The surface this antibody Fv covers is a patchwork of helix, strand and loop on an RNA-binding S4 domain-containing protein from Bacteroidota. All structures and outcomes here are computational predictions, not measurements.

Target: MKTQFPLRKDQEYIHLIQLLKATNMVDNGALAQELVVEGEVKVNGEVEYQKRKKIRKGDKVEIWEEVIEVI

Starting heavy (HC) and light (LC) chains: VH: QVQLQESGPGLVKPSETLSLTCTVSGGSVSSLIYYWGWIRQPPGKGLEWIGSIDHSGSTNYNPSLKSRVTISVDTSKNQFSLKMNSMTAADTAVYYCARLPSGFIRERGERGPTFFDYWGQGTLVTVSS VL: QSALTQPPSVSGAPGQRVAISCTGSSANIGAGNSVHWYQQLPRTAPKLLIYGNDMRASGVPDRFSGSQSGTSASLVITGLQPEDEADYFCQSAEGNGNVLVFGTGTKVTVL

Predicted complex (target, then binder):
């Protein structure tokens, strides 16, 4: 499943935890944290353990079968 | 790295209850993002999903087995368990425990992932008189 | 009962391509449920190979690929190797994902 997430025109990035909440993958920060800590989140093909990783236009975030394309 | 290990008796008499336990290490059955499942495989045959459970005790069961299956979780021991009543020779199989990513992380009510990413080694259960 | 049908066996020589079909119905694959694939080496537990129709699990070589169309799915192995000799199972779900179903299994033989 693919989700496109547009950054606002004045927004350079969104933190990974914020992206997971904004795309309704989770409804709170504790679930978002557990996803990242367990190594279930990939950014551009690599497992990401940094909860506040800056995610920019063109980045691809994957959680299991979910793909978030930031545009 | 998570590891799963099945334990329980290898021999069960007909009509009796099978009781198996899966011990989880390198991870927690209290996790909010995983389900924990049981799958079986009769010798030389295919795989059959039995059921799954999350940290809260919420279960899903294979409809064909539901009437005689109970899955439970014990967070204090980091284990989950299978009970199956009224065993017959047709229930002779290798029983696996496995981990399943949970749909719970999606509070919007959509179904979550449906694959098993880590499996135990399996334990043979023979039903014989 | 199994809801997903696979050929009982397929074979190929080293270096060749084999394909394994997984035929479902409108109740499972055709309802939008993803297809996953497991490799089971002799006397071992199944191991996740492909998930979400076409995503390779960690450490799986790119000679393994999956696809889904309509009510069916396919696993393709290119560059067949002797170590690929195993049983392969597809798996999906019924309804909204709360009932899980496996395929009948396919034995791959390397000639």
């Amino acid at each position: 499943m693919k989700t496109q997430f547009p950054l606002r025109k004045d927004q350079e990035y969104i933190h990974l935890i914020q992206l997971l909440k904004a795309t309704n993958m989770v409804d709170n920060g504790a679930l978002a944290q557990e996803l990242v800590v367990e190594g279930e989140v990939k950014v551009n093909g690599e497992v990401e353990y940094q909860k506040r990783k800056k995610i920019r236009k063109g980045d691809k975030v994957e959680i299991w079968e979910e793909v978030i394309e930031v545009i | 790295q998570v590891q799963l290990q099945e334990s329980g008796p290898g021999l069960v008499k007909p009509s009796e209850t099978l009781s198996l336990t899966c011990t989880v290490s390198g991870g927690s059955v209290s996790s909010l993002i995983y389900y924990w499942g049981w799958i079986r495989q009769p010798p030389g045959k295919g795989l059959e999903w039995i059921g799954s459970i999350d940290h809260s005790g919420s279960t899903n069961y294979n409809p064909s087995l539901k009437s005689r299956v109970t899955i439970s979780v014990d967070t204090s021991k980091n284990q989950f368990s299978l009970k199956m009543n009224s065993m017959t020779a047709a229930d002779t199989a290798v029983y696996y425990c496995a981990r399943l990513p949970s749909g719970f992380i999606r509070e919007r009510g959509e179904r979550g992932p449906t694959f098993f990413d880590y499996w135990g080694q399996g334990t043979l259960v023979t039903v014989s008189s | 009962q199994s809801a997903l049908t696979q050929p009982p066996s397929v074979s190929g020589a080293p270096g060749q391509r084999v394909a394994i079909s997984c035929t479902g119905s409108s109740a499972n694959i055709g309802a939008g449920n993803s297809v996953h694939w497991y490799q089971q080496l002799p006397r071992t537990a199944p191991k996740l190979l492909i998930y979400g129709n076409d995503m390779r699990a960690s450490g799986v070589p790119d000679r393994f690929s999956g696809s889904q169309s309509g009510t069916s799915a396919s696993l393709v192995i290119t560059g067949l190797q002797p170590e690929d000799e195993a049983d392969y199972f597809c798996q999906s779900a019924e309804g909204n994902g709360n009932v899980l179903v496996f395929g009948t299994g396919t034995k791959v033989t390397v000639l």

Numbering is sequential along each chain, and binder residues are marked HC or LC. On the target, a helical stretch presents Leu31, Glu34, Leu35 and Glu38, followed by Glu40 in a loop. Another loop carries Trp64 and Glu65, leading into a strand at Glu66. Each design is built on the reference, the best sequence so far, and compared with it.

## Design 1: HC Y34L

With HC Y34L, in CDR-H1, predicted binding falls sharply. The tyrosine lies against target Glu38 and Glu40 and hydrogen-bonds to the latter. Leucine has neither ring nor hydroxyl, and the complex can no longer be placed with confidence.

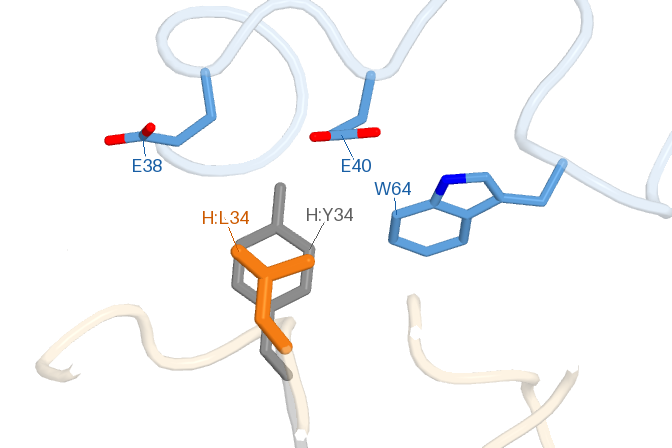
HC Y34L beside target Glu38, Glu40 and Trp64, with the old side chain gray, the new one orange and target residues blue. Dashes in these pictures mark polar contacts in a single prediction; only those that persist from model to model count as bonds in the text.

## Design 2: HC Y34Q

Computationally, HC Y34Q binds far less well than the reference. Glutamine keeps a hydrogen bond to target Glu40 but loses the packing on Glu38 and Glu40, and a new contact between HC Ser102 and target Trp64 does not compensate. Together, the two substitutions suggest that the ring matters and a hydrogen bond alone is insufficient.

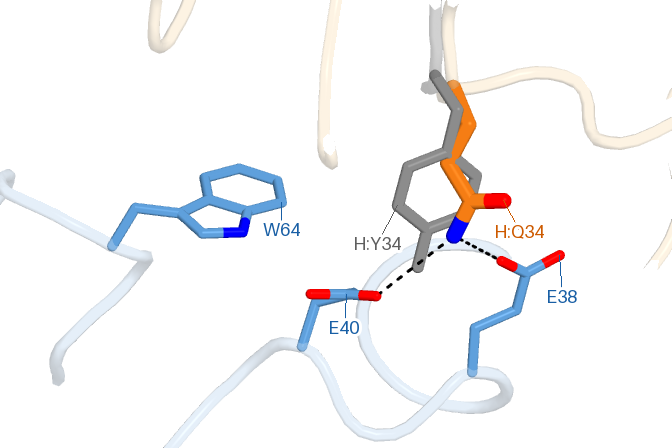
HC Y34Q with target Glu38, Glu40 and Trp64.

## Design 3: HC Y34 retained, LC Y51Q

With LC Y51Q, the modelled hold on the target loosens. This framework tyrosine rests against target Trp64, whereas glutamine only grazes it. LC Met55 now packs on the tryptophan, but is apparently no substitute for an aromatic partner.

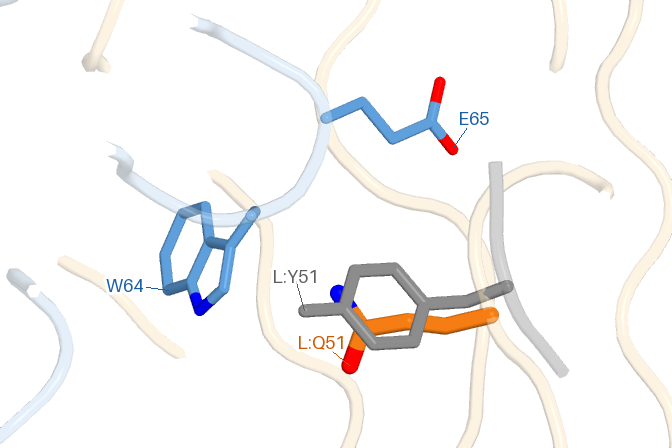
LC Y51Q with target Trp64 and Glu65.

## Design 4: HC S31I

The binding outlook for HC S31I, in CDR-H1, is likely neutral. Serine's hydrogen bond to target Glu34 gives way to isoleucine packing on Glu38, while HC Leu32 gains contact with Glu34. The added packing may offset the lost bond. The reference keeps serine.

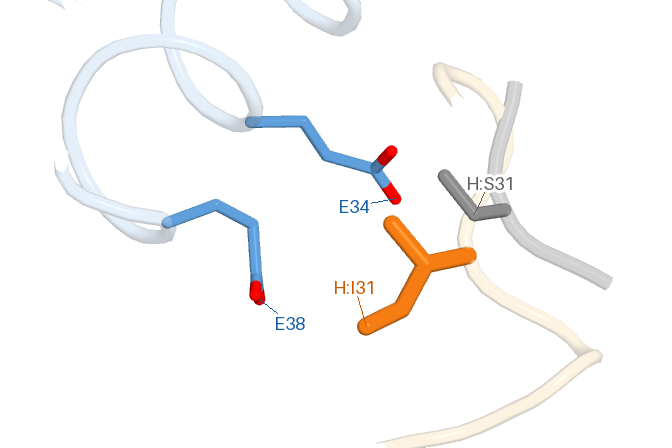
HC S31I with target Glu34 and Glu38.

## Design 5: LC Y51D

After LC Y51D, predicted binding drops steeply, and no reliable arrangement of the complex emerges. Like glutamine, aspartate removes the ring from target Trp64. It is also shorter and brings negative charge near Glu65, which may explain the heavier penalty.

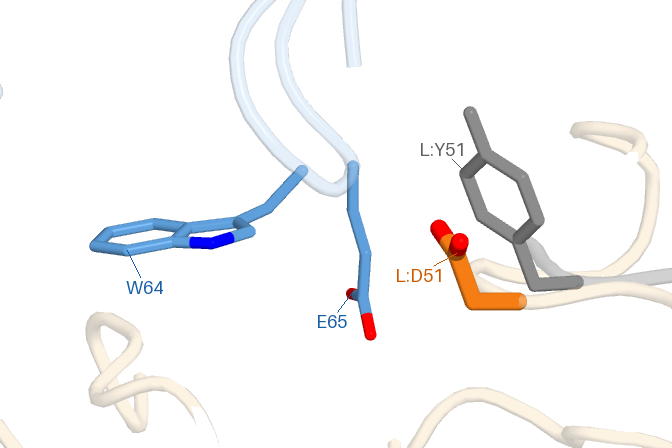
LC Y51D with target Trp64 and Glu65.

## Design 6: LC M55K

In the model, LC M55K binds comparably to the reference. This CDR-L2 methionine only brushes target Glu62, Trp64, Glu65 and Val67. Lysine settles against Glu65 without forming a salt bridge, so a positive charge near an acid is no guarantee of gain. Methionine stays.

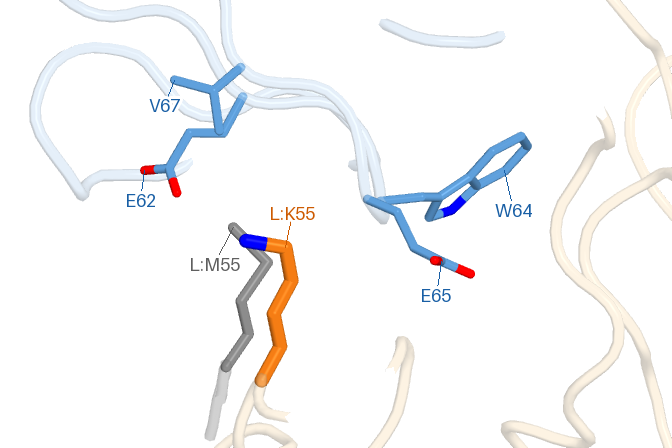
LC M55K with target Glu62, Trp64, Glu65 and Val67.

## Design 7: HC R99F

HC R99F, in CDR-H3, weakens the predicted grip. Arginine forms a salt bridge with target Glu40, while phenylalanine finds no lasting contact and the binder shifts. HC Leu32, Ile33 and Arg106 pick up target Ala30, Leu31 and Met1, respectively, but HC Tyr34 loses its packing on Glu38, and HC Pro113 leaves Trp64.

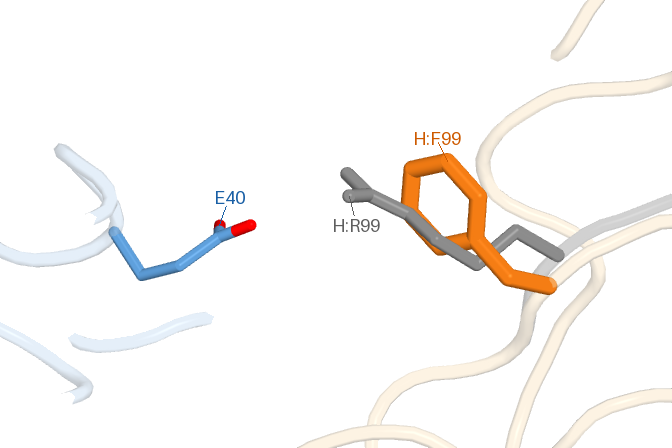
HC R99F with target Glu40.

## Design 8: HC R99N

For HC R99N, the binding forecast is negative. Asparagine, short and neutral, makes no steady contact with the target. The same HC Tyr34 and Pro113 packing disappears, while HC Leu32 gains target Glu34 and HC Arg106 gains Met1. Since neither an aromatic nor an amide serves, arginine's charge and reach toward Glu40 probably both matter.

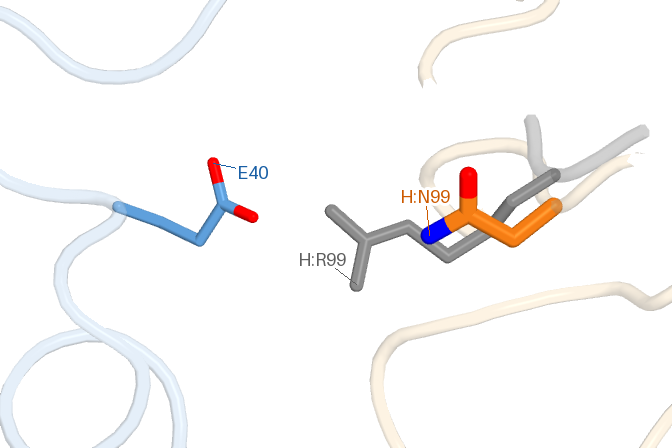
HC R99N with target Glu40.

## Design 9: HC F115D

Modelled binding moves downward after HC F115D. The CDR-H3 phenylalanine is another aromatic partner of target Trp64, and aspartate does not engage the target steadily. Replacing a nonpolar ring with a carboxylate likely suits neither the tryptophan nor its acidic surroundings.

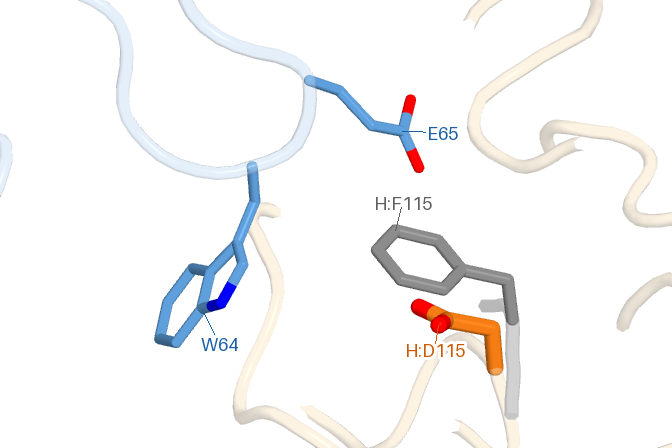
HC F115D with target Trp64 and Glu65.

## Design 10: LC G52E

By the calculation, LC G52E compares very unfavorably with the reference. This CDR-L2 glycine makes only glancing contact with target Glu65, and with glutamate the binder's placement becomes uncertain. Crowding is a plausible cause, perhaps compounded by repulsion between the acids.

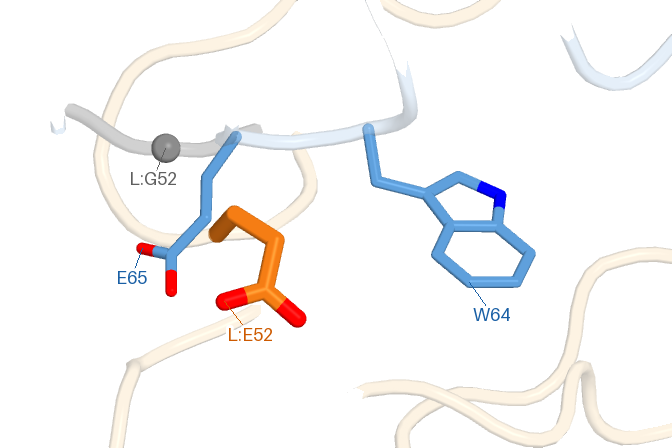
LC G52E with target Trp64 and Glu65.

## Design 11: HC P101Y

With HC P101Y, in CDR-H3, the computed hold slackens greatly. Proline packs on target Trp64; tyrosine reaches both Trp64 and Glu40, but the binder moves. HC Pro113 loses Trp64 as HC Asp117 gains it, HC Arg106 meets target Met1, and HC Arg111 hydrogen-bonds to the target's Met25 backbone. Despite these additions, compact, rigid proline seems the better fit.

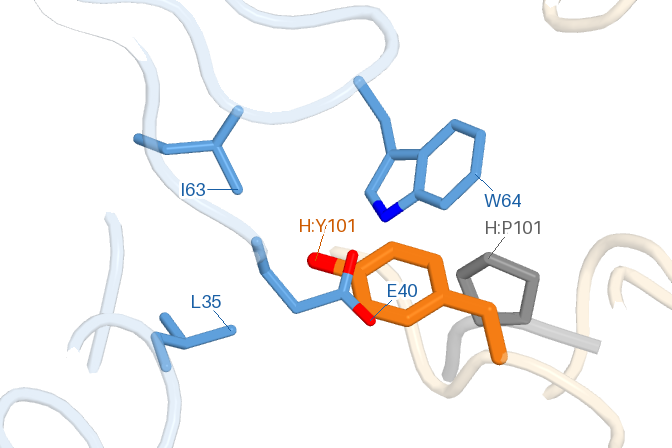
HC P101Y with target Leu35, Glu40, Ile63 and Trp64.

## Design 12: HC R106H

The expected effect of HC R106H on binding is neutral. The CDR-H3 arginine packs against target Glu66 and forms a salt bridge with it, whereas histidine lies against Asn24. This bridge appears more replaceable than the one to Glu40, though the reference retains arginine.

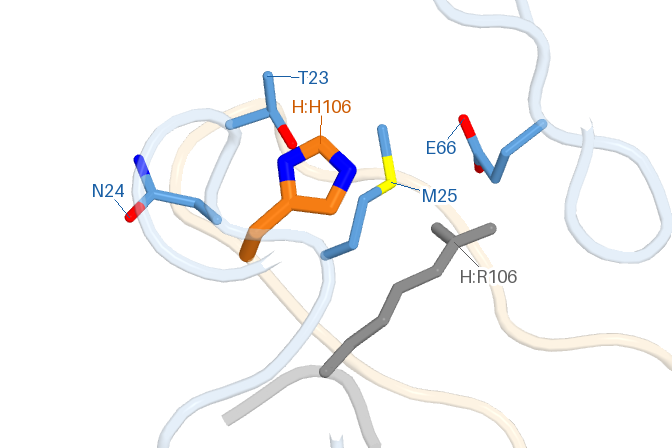
HC R106H with target Thr23, Asn24, Met25 and Glu66, the old binder overlaid on the new pose.

## Design 13: HC G112R

Per the model, binding rises with HC G112R, in CDR-H3. Neither glycine nor arginine touches the target consistently, and HC Pro113 loses its packing on target Trp64, so the contacts do not explain the gain. Altered loop flexibility or long-range attraction to the acidic surface is conceivable. This design becomes the reference.

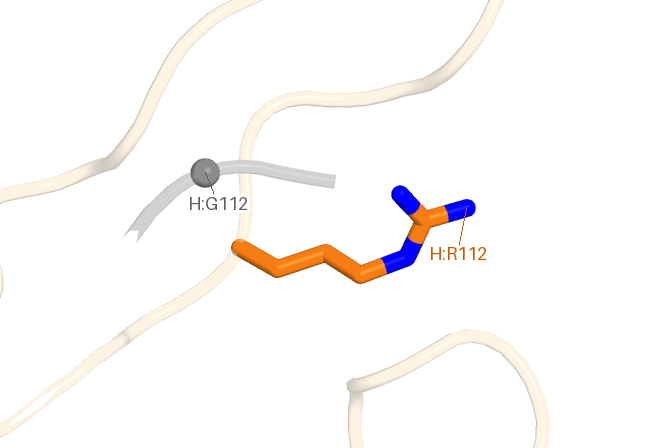
HC G112R, with the old binder overlaid on the new pose and no target residue close enough to draw.

## Design 14: HC D117Q

Computationally, HC D117Q binds better than the new reference. The CDR-H3 aspartate sits close to target Glu40, acid against acid, whereas glutamine hydrogen-bonds to it. HC Arg99 also gains a salt bridge with target Glu38. Turning a repulsion into a polar contact likely accounts for the improvement, and the substitution joins HC G112R in the reference.

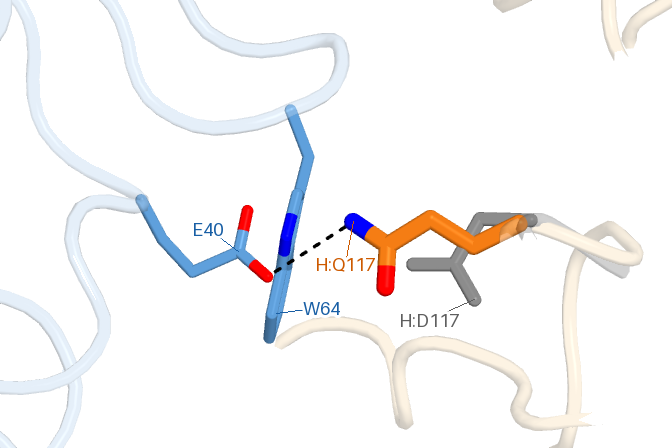
HC D117Q with target Glu40 and Trp64.

## Design 15: LC G52Y

With LC G52Y, the predicted grip loosens drastically. Tyrosine packs on target Trp64 and Glu65, where glycine scarcely reaches Glu65. However, LC Ser34 loses its hydrogen bond to Glu65, and HC Arg106 its packing on target Met25. With both an acid and a neutral ring faring badly, lack of room is the simplest reading.

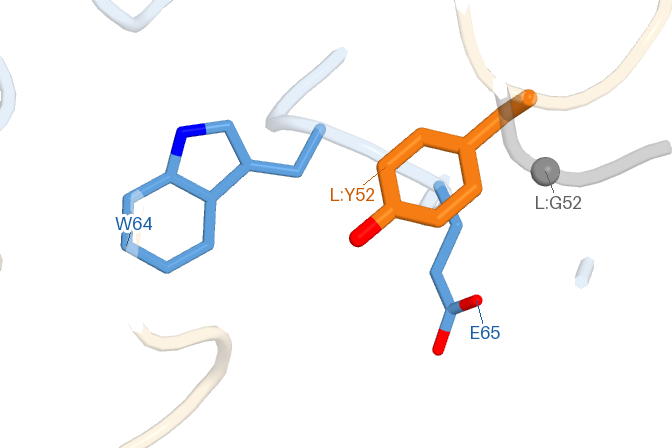
LC G52Y with target Trp64 and Glu65.

## Design 16: HC F104L

The outlook for HC F104L is for little change in binding. Both side chains at this CDR-H3 position nestle against target Met25, Ile63, Trp64 and Glu66, suggesting that hydrophobic bulk matters more here than aromaticity. The reference keeps phenylalanine.

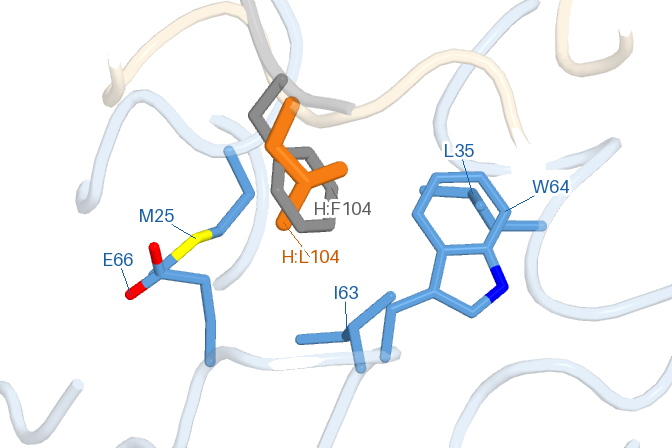
HC F104L with target Met25, Leu35, Ile63, Trp64 and Glu66.

## What the target wants

The best design overall is Design 14, carrying HC G112R and HC D117Q. Its interface is modelled with confidence, and its predicted binding is far better than at the start.

Final sequence: VH: QVQLQESGPGLVKPSETLSLTCTVSGGSVSSLIYYWGWIRQPPGKGLEWIGSIDHSGSTNYNPSLKSRVTISVDTSKNQFSLKMNSMTAADTAVYYCARLPSGFIRERGERRPTFFQYWGQGTLVTVSS VL: QSALTQPPSVSGAPGQRVAISCTGSSANIGAGNSVHWYQQLPRTAPKLLIYGNDMRASGVPDRFSGSQSGTSASLVITGLQPEDEADYFCQSAEGNGNVLVFGTGTKVTVL

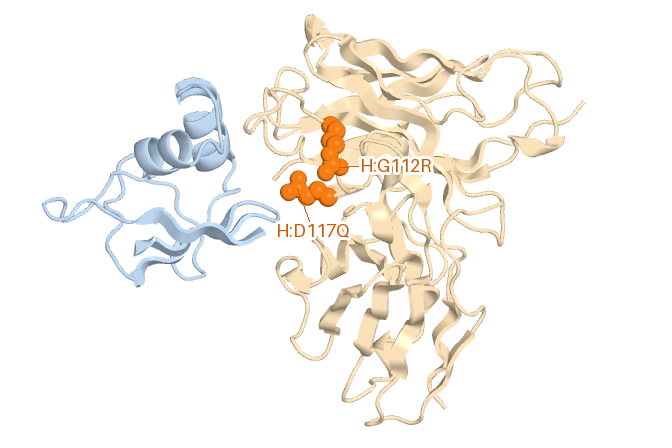
The final complex, with the target pale blue, the binder pale orange and side chains that differ from the start as orange spheres.

The predictions favor a close, largely nonpolar fit around target Trp64: aromatic rings at LC 51 and HC 115, proline at HC 101, and phenylalanine or leucine at HC 104. At target Glu38 and Glu40, they favor tyrosine at HC 34 for packing and hydrogen bonding, arginine at HC 99 for salt bridges, and a neutral hydrogen-bond donor at HC 117. Arginine at HC 112 also helps in the model, for unclear reasons, while HC 31, HC 106 and LC 55 tolerate the alternatives tried.

The predictions argue against acids near target Glu40, Trp64 or Glu65, and against added bulk at LC 52 or HC 101, where new contacts appear to come at the cost of the existing fit.